Scientist: The target is the B chain of Escherichia coli heat-labile enterotoxin IIA: QVYAGVSEHFRNICNQTTADIVAGVQLKKYIADVNTNTRGIYVVSNTGGVWYIPGGRDYPDNFLSGEIRKTAMAAILSDTKVNLCAKTSSSPNHIWAMELDRES

The starting antibody Fv, numbered sequentially along each chain, is: VH: EVQLVQSGAEVKKPGASVKVSCKASGYTFKSEIIHWVRQAPGQGLEWIGGIERGDGDKYYRRKFQGRVTMTADTSTSTVYMELSSLRSEDTAVYYCARRPLPNTPTMNHLLYWGQGTLVTVSS VL: DVQVTQSPSSLSASVGDRVTITCRSSQSISDNSLFTYYSWYLHKPGKAPQLLIYDISNRLSGVPDRFSGSGSGTDFTLTISSLQPEDFATYYCLQNYNNPYTFGQGTKVEIK

Colleague: The structures and binding outcomes here are all computer predictions, not measurements.

Scientist: Would VH Phe29Lys/Lys30Tyr with VL Tyr97Ser hurt how this binder sticks to the target?

Colleague: Yes, it's predicted to hurt badly. In the starting design, VH Phe29 rests against target Asp20 and Thr88, while VH Lys30 hydrogen-bonds to the target backbone at Thr17 and Ala19. VL Tyr97 only grazes target Asn37. The mutant cannot be placed reliably, so disruption of those VH contacts is only a plausible cause.

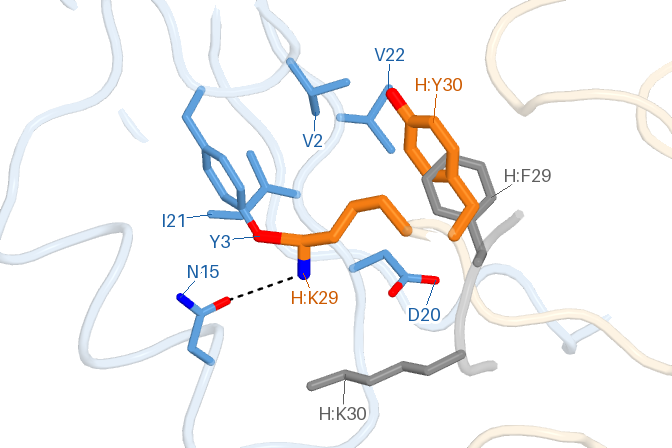
VH Phe29Lys/Lys30Tyr near target Asn15, Asp20 and Val22, with the old binder overlaid on the new pose, old side chains gray, new ones orange and target residues blue. Throughout, dashed lines are the polar contacts of just the one model drawn; only those that persist from model to model count as bonds in the text.

Scientist: Is the mutant with VH Ser31Asp and VL Asp31Glu/Asn98Asp predicted to bind more strongly?

Colleague: No, it's predicted to bind more weakly than the start. VH Ser31 hydrogen-bonds with target Asp20, Thr88 and Ser89, partly through its backbone, while neither VL residue has a lasting contact. With no dependable structure for the mutant, I can't single out a substitution.

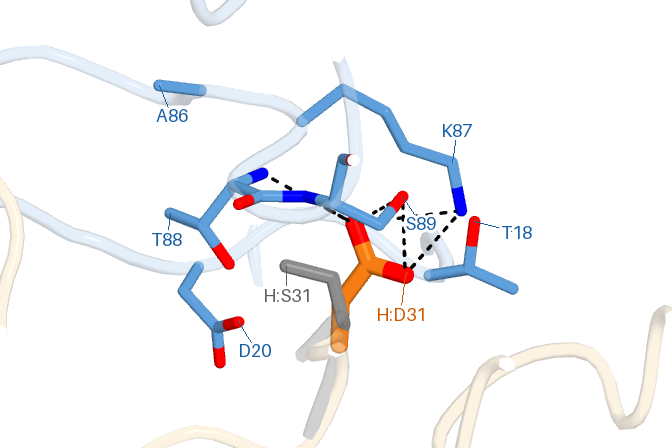
VH Ser31Asp with target Asp20, Lys87, Thr88 and Ser89.

Scientist: Does VH Ser31Asp/Asn108His with VL Asp31Glu lose affinity?

Colleague: No, predicted affinity is roughly preserved. VH Asp31 forms a salt bridge with target Lys87, but sits near the like charge of target Asp20, and VH Glu52 loses its own bridge to that lysine. These effects may cancel. VH His108 bonds to the backbone of target Val50, where asparagine made only glancing contacts nearby, and VL Glu31 brushes the target. The start remains the running best.

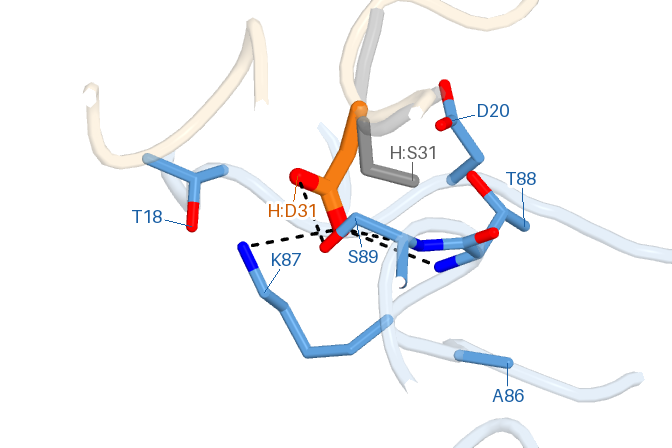
VH Ser31Asp among target Thr18, Asp20, Lys87 and Ser89.

Scientist: Comment on whether VH Phe29Ser/Pro100Gly/Met107Gly favours or disfavours binding.

Colleague: It's predicted to favour binding, and becomes the running best. VH Ser29 keeps the contact with target Asp20 but not Thr88. VH Gly107 gives up methionine's packing against target Gly49, Val50 and Trp51, while VH Pro105 gains contact with target Gly48. VH position 100 has no stable contact either way. The contacts don't readily explain the gain; perhaps the glycines let CDR-H3 settle more comfortably.

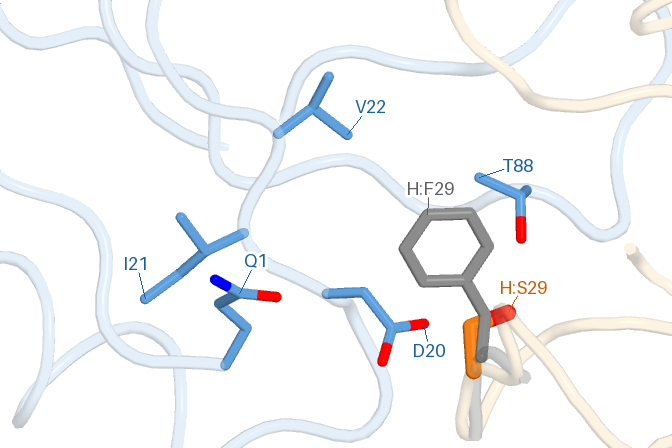
VH Phe29Ser beside target Asp20, Val22 and Thr88.

Scientist: Would adding VH Asn103Asp hurt binding?

Colleague: No, it's actually predicted to help slightly, so it carries forward. Both side chains lie against target Val25 and Trp51 and hydrogen-bond to Ser45 and Thr47. Aspartate adds a hydrogen bond with target Trp51, whose ring NH suits a carboxylate, and VH Arg99 gains one to target Ser91. Either might supply the small edge in this background.

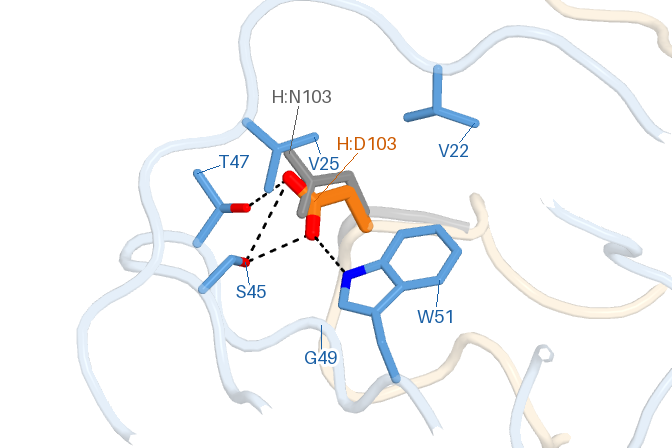
VH Asn103Asp with target Val25, Ser45, Thr47 and Trp51.

Scientist: Is the VH Pro102Trp/Asp103Trp mutant predicted to bind more strongly?

Colleague: No, it's expected to bind far more weakly. In the running best, VH Pro102 nestles against target Trp51 and Thr88, and VH Asp103 accepts hydrogen bonds that tryptophan cannot. The mutant's placement is uncertain, but two bulky rings probably overcrowd this patch.

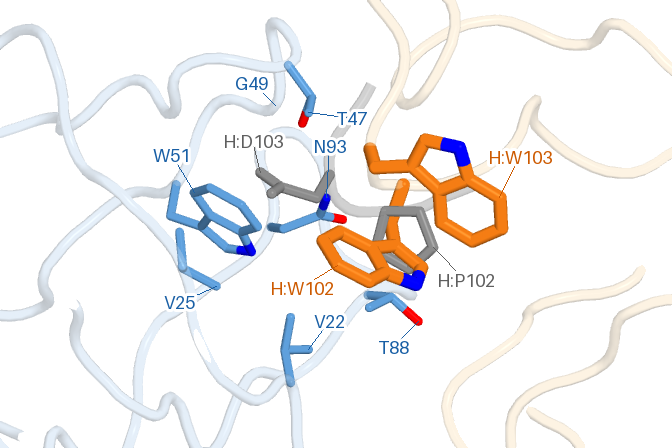
VH Pro102Trp/Asp103Trp with target Val25, Thr47, Trp51 and Thr88.

Scientist: Does the double reversion VH Ser29Phe/Asp103Asn lose affinity?

Colleague: No, computed affinity is about the same, and the running best stands. VH Phe29 reaches target Val22 as well as Asp20, while VH Asn103 drops the hydrogen bond to target Trp51. VH Arg99 loses hydrogen bonds, but the backbones of VH Glu32 and Gly107 gain them, which may compensate.

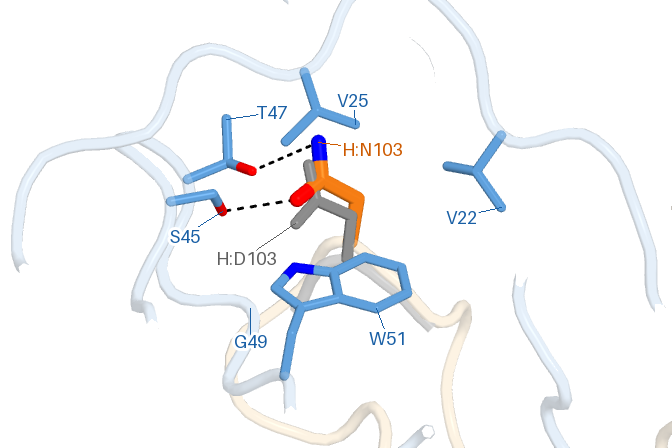
VH Asp103Asn beside target Ser45, Thr47 and Trp51.

Scientist: Does VH Glu52Trp/Thr104Asn favour or disfavour binding?

Colleague: It strongly disfavours predicted binding. VH Glu52 makes a salt bridge with target Lys87 and a hydrogen bond to Ser89, whereas VH Thr104 merely skims target Thr47 to Gly49. No trustworthy bound arrangement emerges. I suspect the large, uncharged ring fits poorly at that polar site, though the substitutions aren't separated.

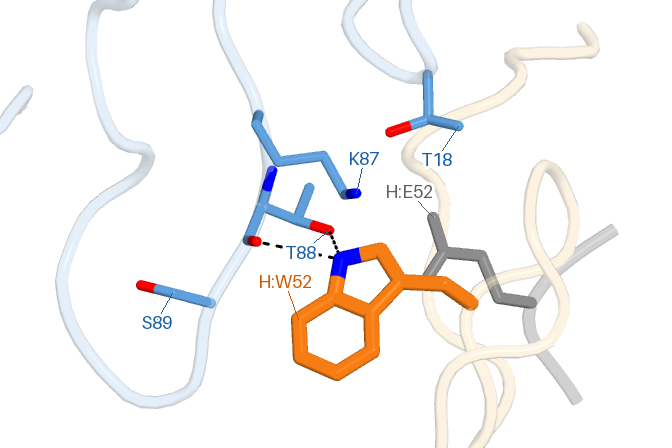
VH Glu52Trp with target Thr18, Lys87 and Ser89.

Scientist: Would VH Ser29Tyr/Gly107Thr hurt the binder's hold on the target?

Colleague: No, it's predicted to help, and this becomes the running best. VH Tyr29 touches target Asp20, as serine did. VH Thr107 hydrogen-bonds to target Asn93, which glycine hardly reached, and VH Asn108 trades contact with target Pro92 for a bond to Ser91. Threonine's short reach and hydroxyl plausibly suit this polar loop, but tyrosine may contribute too.

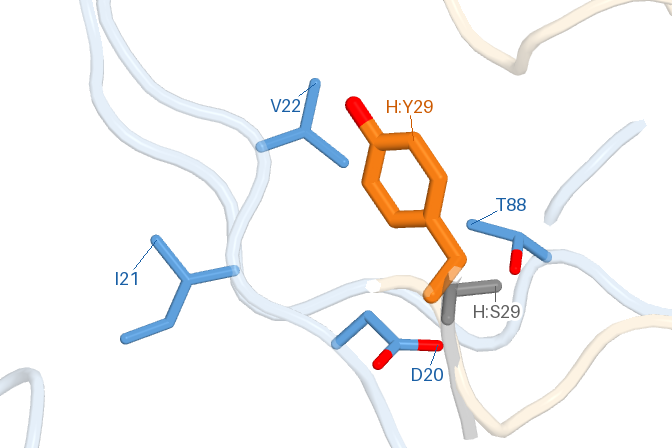
VH Ser29Tyr near target Asp20, Val22 and Thr88.

Scientist: Is VH Asp103Asn with VL Asp31Glu predicted to bind more strongly?

Colleague: Yes, slightly more strongly in the prediction, and both are kept. VH Asn103 loses the hydrogen bond to target Trp51 but retains those to Ser45 and Thr47. The longer VL Glu31 just reaches target Asn35 and Thr38, where aspartate had no persistent contact. That hardly explains a gain, but it suggests the tryptophan bond is dispensable.

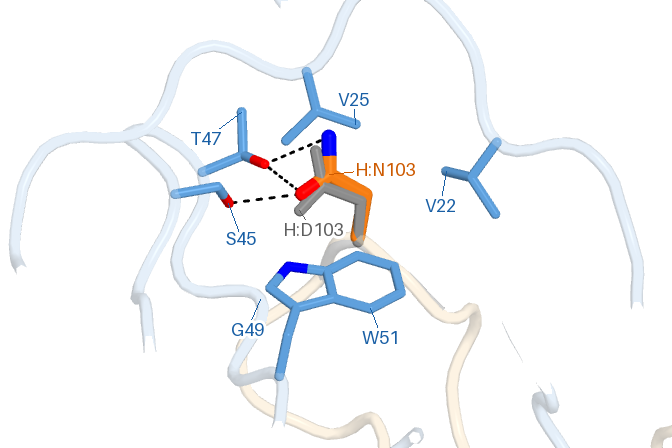
VH Asp103Asn among target Val25, Ser45, Thr47 and Trp51.

Scientist: Does the VH Thr104Ser/Asn108His mutant lose affinity?

Colleague: No, modelled affinity is essentially preserved, leaving the running best unchanged. VH Ser104 skims target Thr47 to Gly49 just as threonine does, so the methyl group seems to matter little. VH His108 exchanges the hydrogen bond to target Ser91 for packing against Pro92, apparently an even trade.

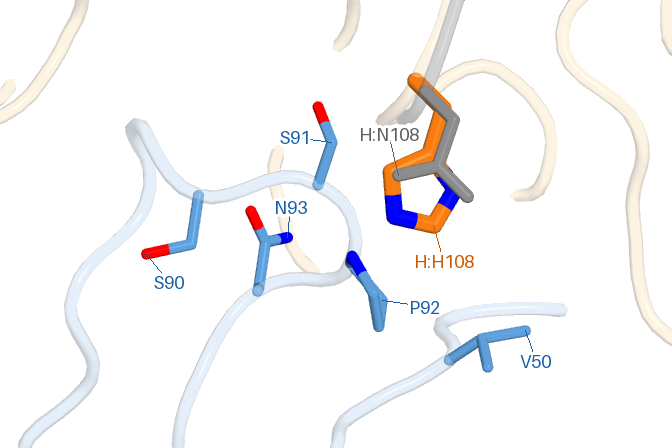
VH Asn108His with target Ser91, Pro92 and Asn93.

Scientist: Comment on whether VH Ser31Asp/Glu52Asp/Thr104Ser favours or disfavours binding.

Colleague: It's predicted to do neither, and isn't kept. VH Asp31 loses serine's side-chain bond to target Asp20 but forms a salt bridge with Lys87. The shorter VH Asp52 loses its bridge to that lysine while still bonding to target Ser89, and VH Ser104 stays peripheral. The lysine seems simply to change partners.

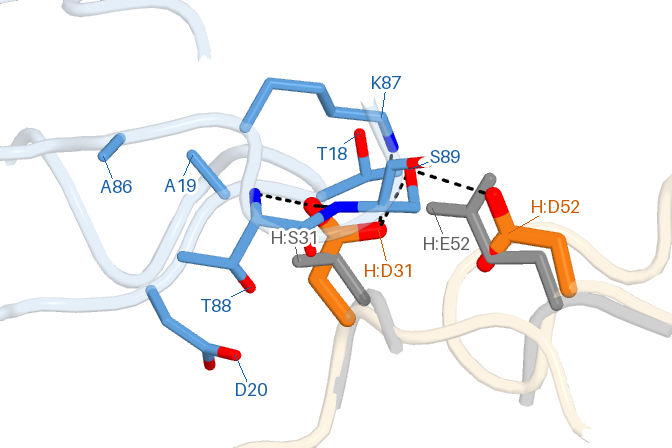
VH Ser31Asp/Glu52Asp with target Asp20, Lys87, Thr88 and Ser89.

Scientist: Would VH Asn108His alone hurt binding?

Colleague: No, the prediction shows no real effect, so asparagine stays. Histidine gives up the hydrogen bond to target Ser91, but lies against Val50 and Pro92 and bonds to the backbone of Asn93. A ring that can both pack and hydrogen-bond appears to make up the loss.

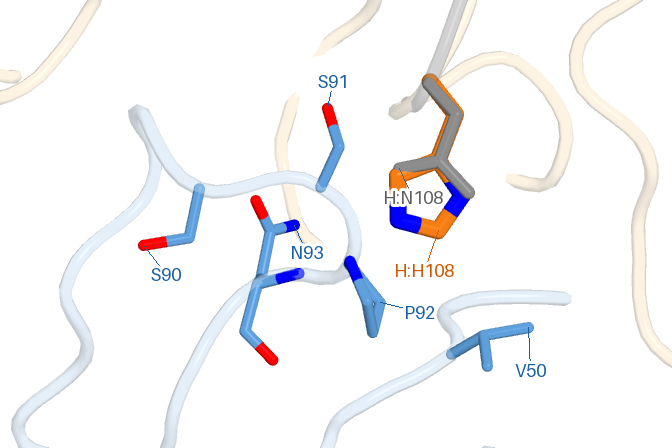
VH Asn108His beside target Val50, Pro92 and Asn93.

Scientist: Is the VH Asn103His mutant predicted to bind more strongly?

Colleague: No, its predicted binding is far weaker. The side-chain bonds to target Ser45 and Thr47 disappear, along with packing against Val25 and Trp51. Only the bond from the binder's backbone to target Thr47 survives at this position. As this substitution comes alone, it accounts for the drop, probably because the ring cannot fit where asparagine or aspartate does.

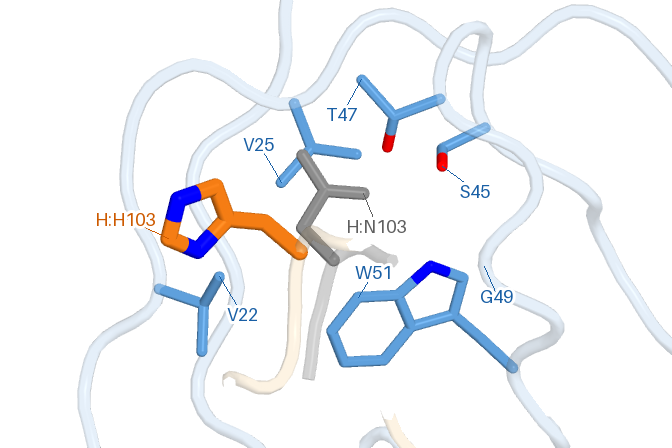
VH Asn103His with target Val25, Ser45, Thr47 and Trp51.

Scientist: Which design is best overall?

Colleague: The one carrying VH Phe29Tyr/Pro100Gly/Met107Thr and VL Asp31Glu. It's predicted to bind far better than the start, with moderate confidence in the modelled interface. Its sequence is: VH: EVQLVQSGAEVKKPGASVKVSCKASGYTYKSEIIHWVRQAPGQGLEWIGGIERGDGDKYYRRKFQGRVTMTADTSTSTVYMELSSLRSEDTAVYYCARRGLPNTPTTNHLLYWGQGTLVTVSS VL: DVQVTQSPSSLSASVGDRVTITCRSSQSISENSLFTYYSWYLHKPGKAPQLLIYDISNRLSGVPDRFSGSGSGTDFTLTISSLQPEDFATYYCLQNYNNPYTFGQGTKVEIK

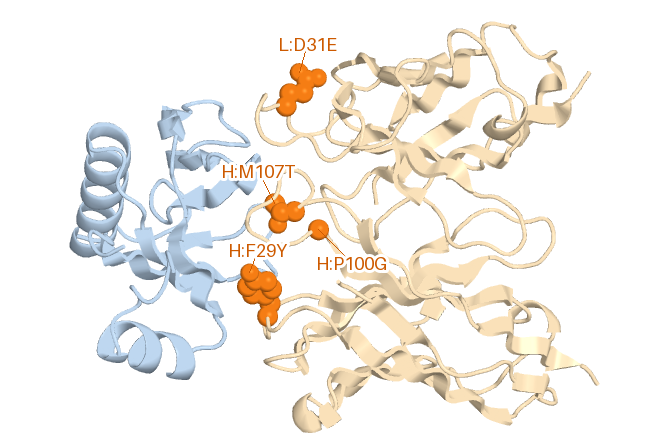
The whole final complex, with the target pale blue, the binder pale orange and side chains that differ from the start as orange spheres.

Scientist: So what does this target want from a binder?

Colleague: Most clearly, the predictions favour a compact hydrogen-bonding residue, asparagine or aspartate, at VH 103, facing target Ser45 and Thr47. They also favour acidic partners for target Lys87, supplied by VH Glu52 and Asp55, though aspartate at VH 31 can apparently take a share.

The best design keeps VH Lys30 and Ser31 bonded around target Asp20, and VH Arg99 bonded to the target loop from Thr88 to Asn93. VL Leu34 and Phe35 provide hydrophobic cover for target Tyr42 and Val50. Glycine at VH 100 and a small residue at VH 107, notably threonine, accompany predicted gains, though neither is tested alone.

VH 29 accepts serine, phenylalanine or tyrosine, VH 104 threonine or serine, and VH 108 asparagine or histidine. The predictions argue against rings at VH 103 and, less certainly because other substitutions come with them, against tryptophan at VH 52 or 102 and the VH Lys29/Tyr30 pair.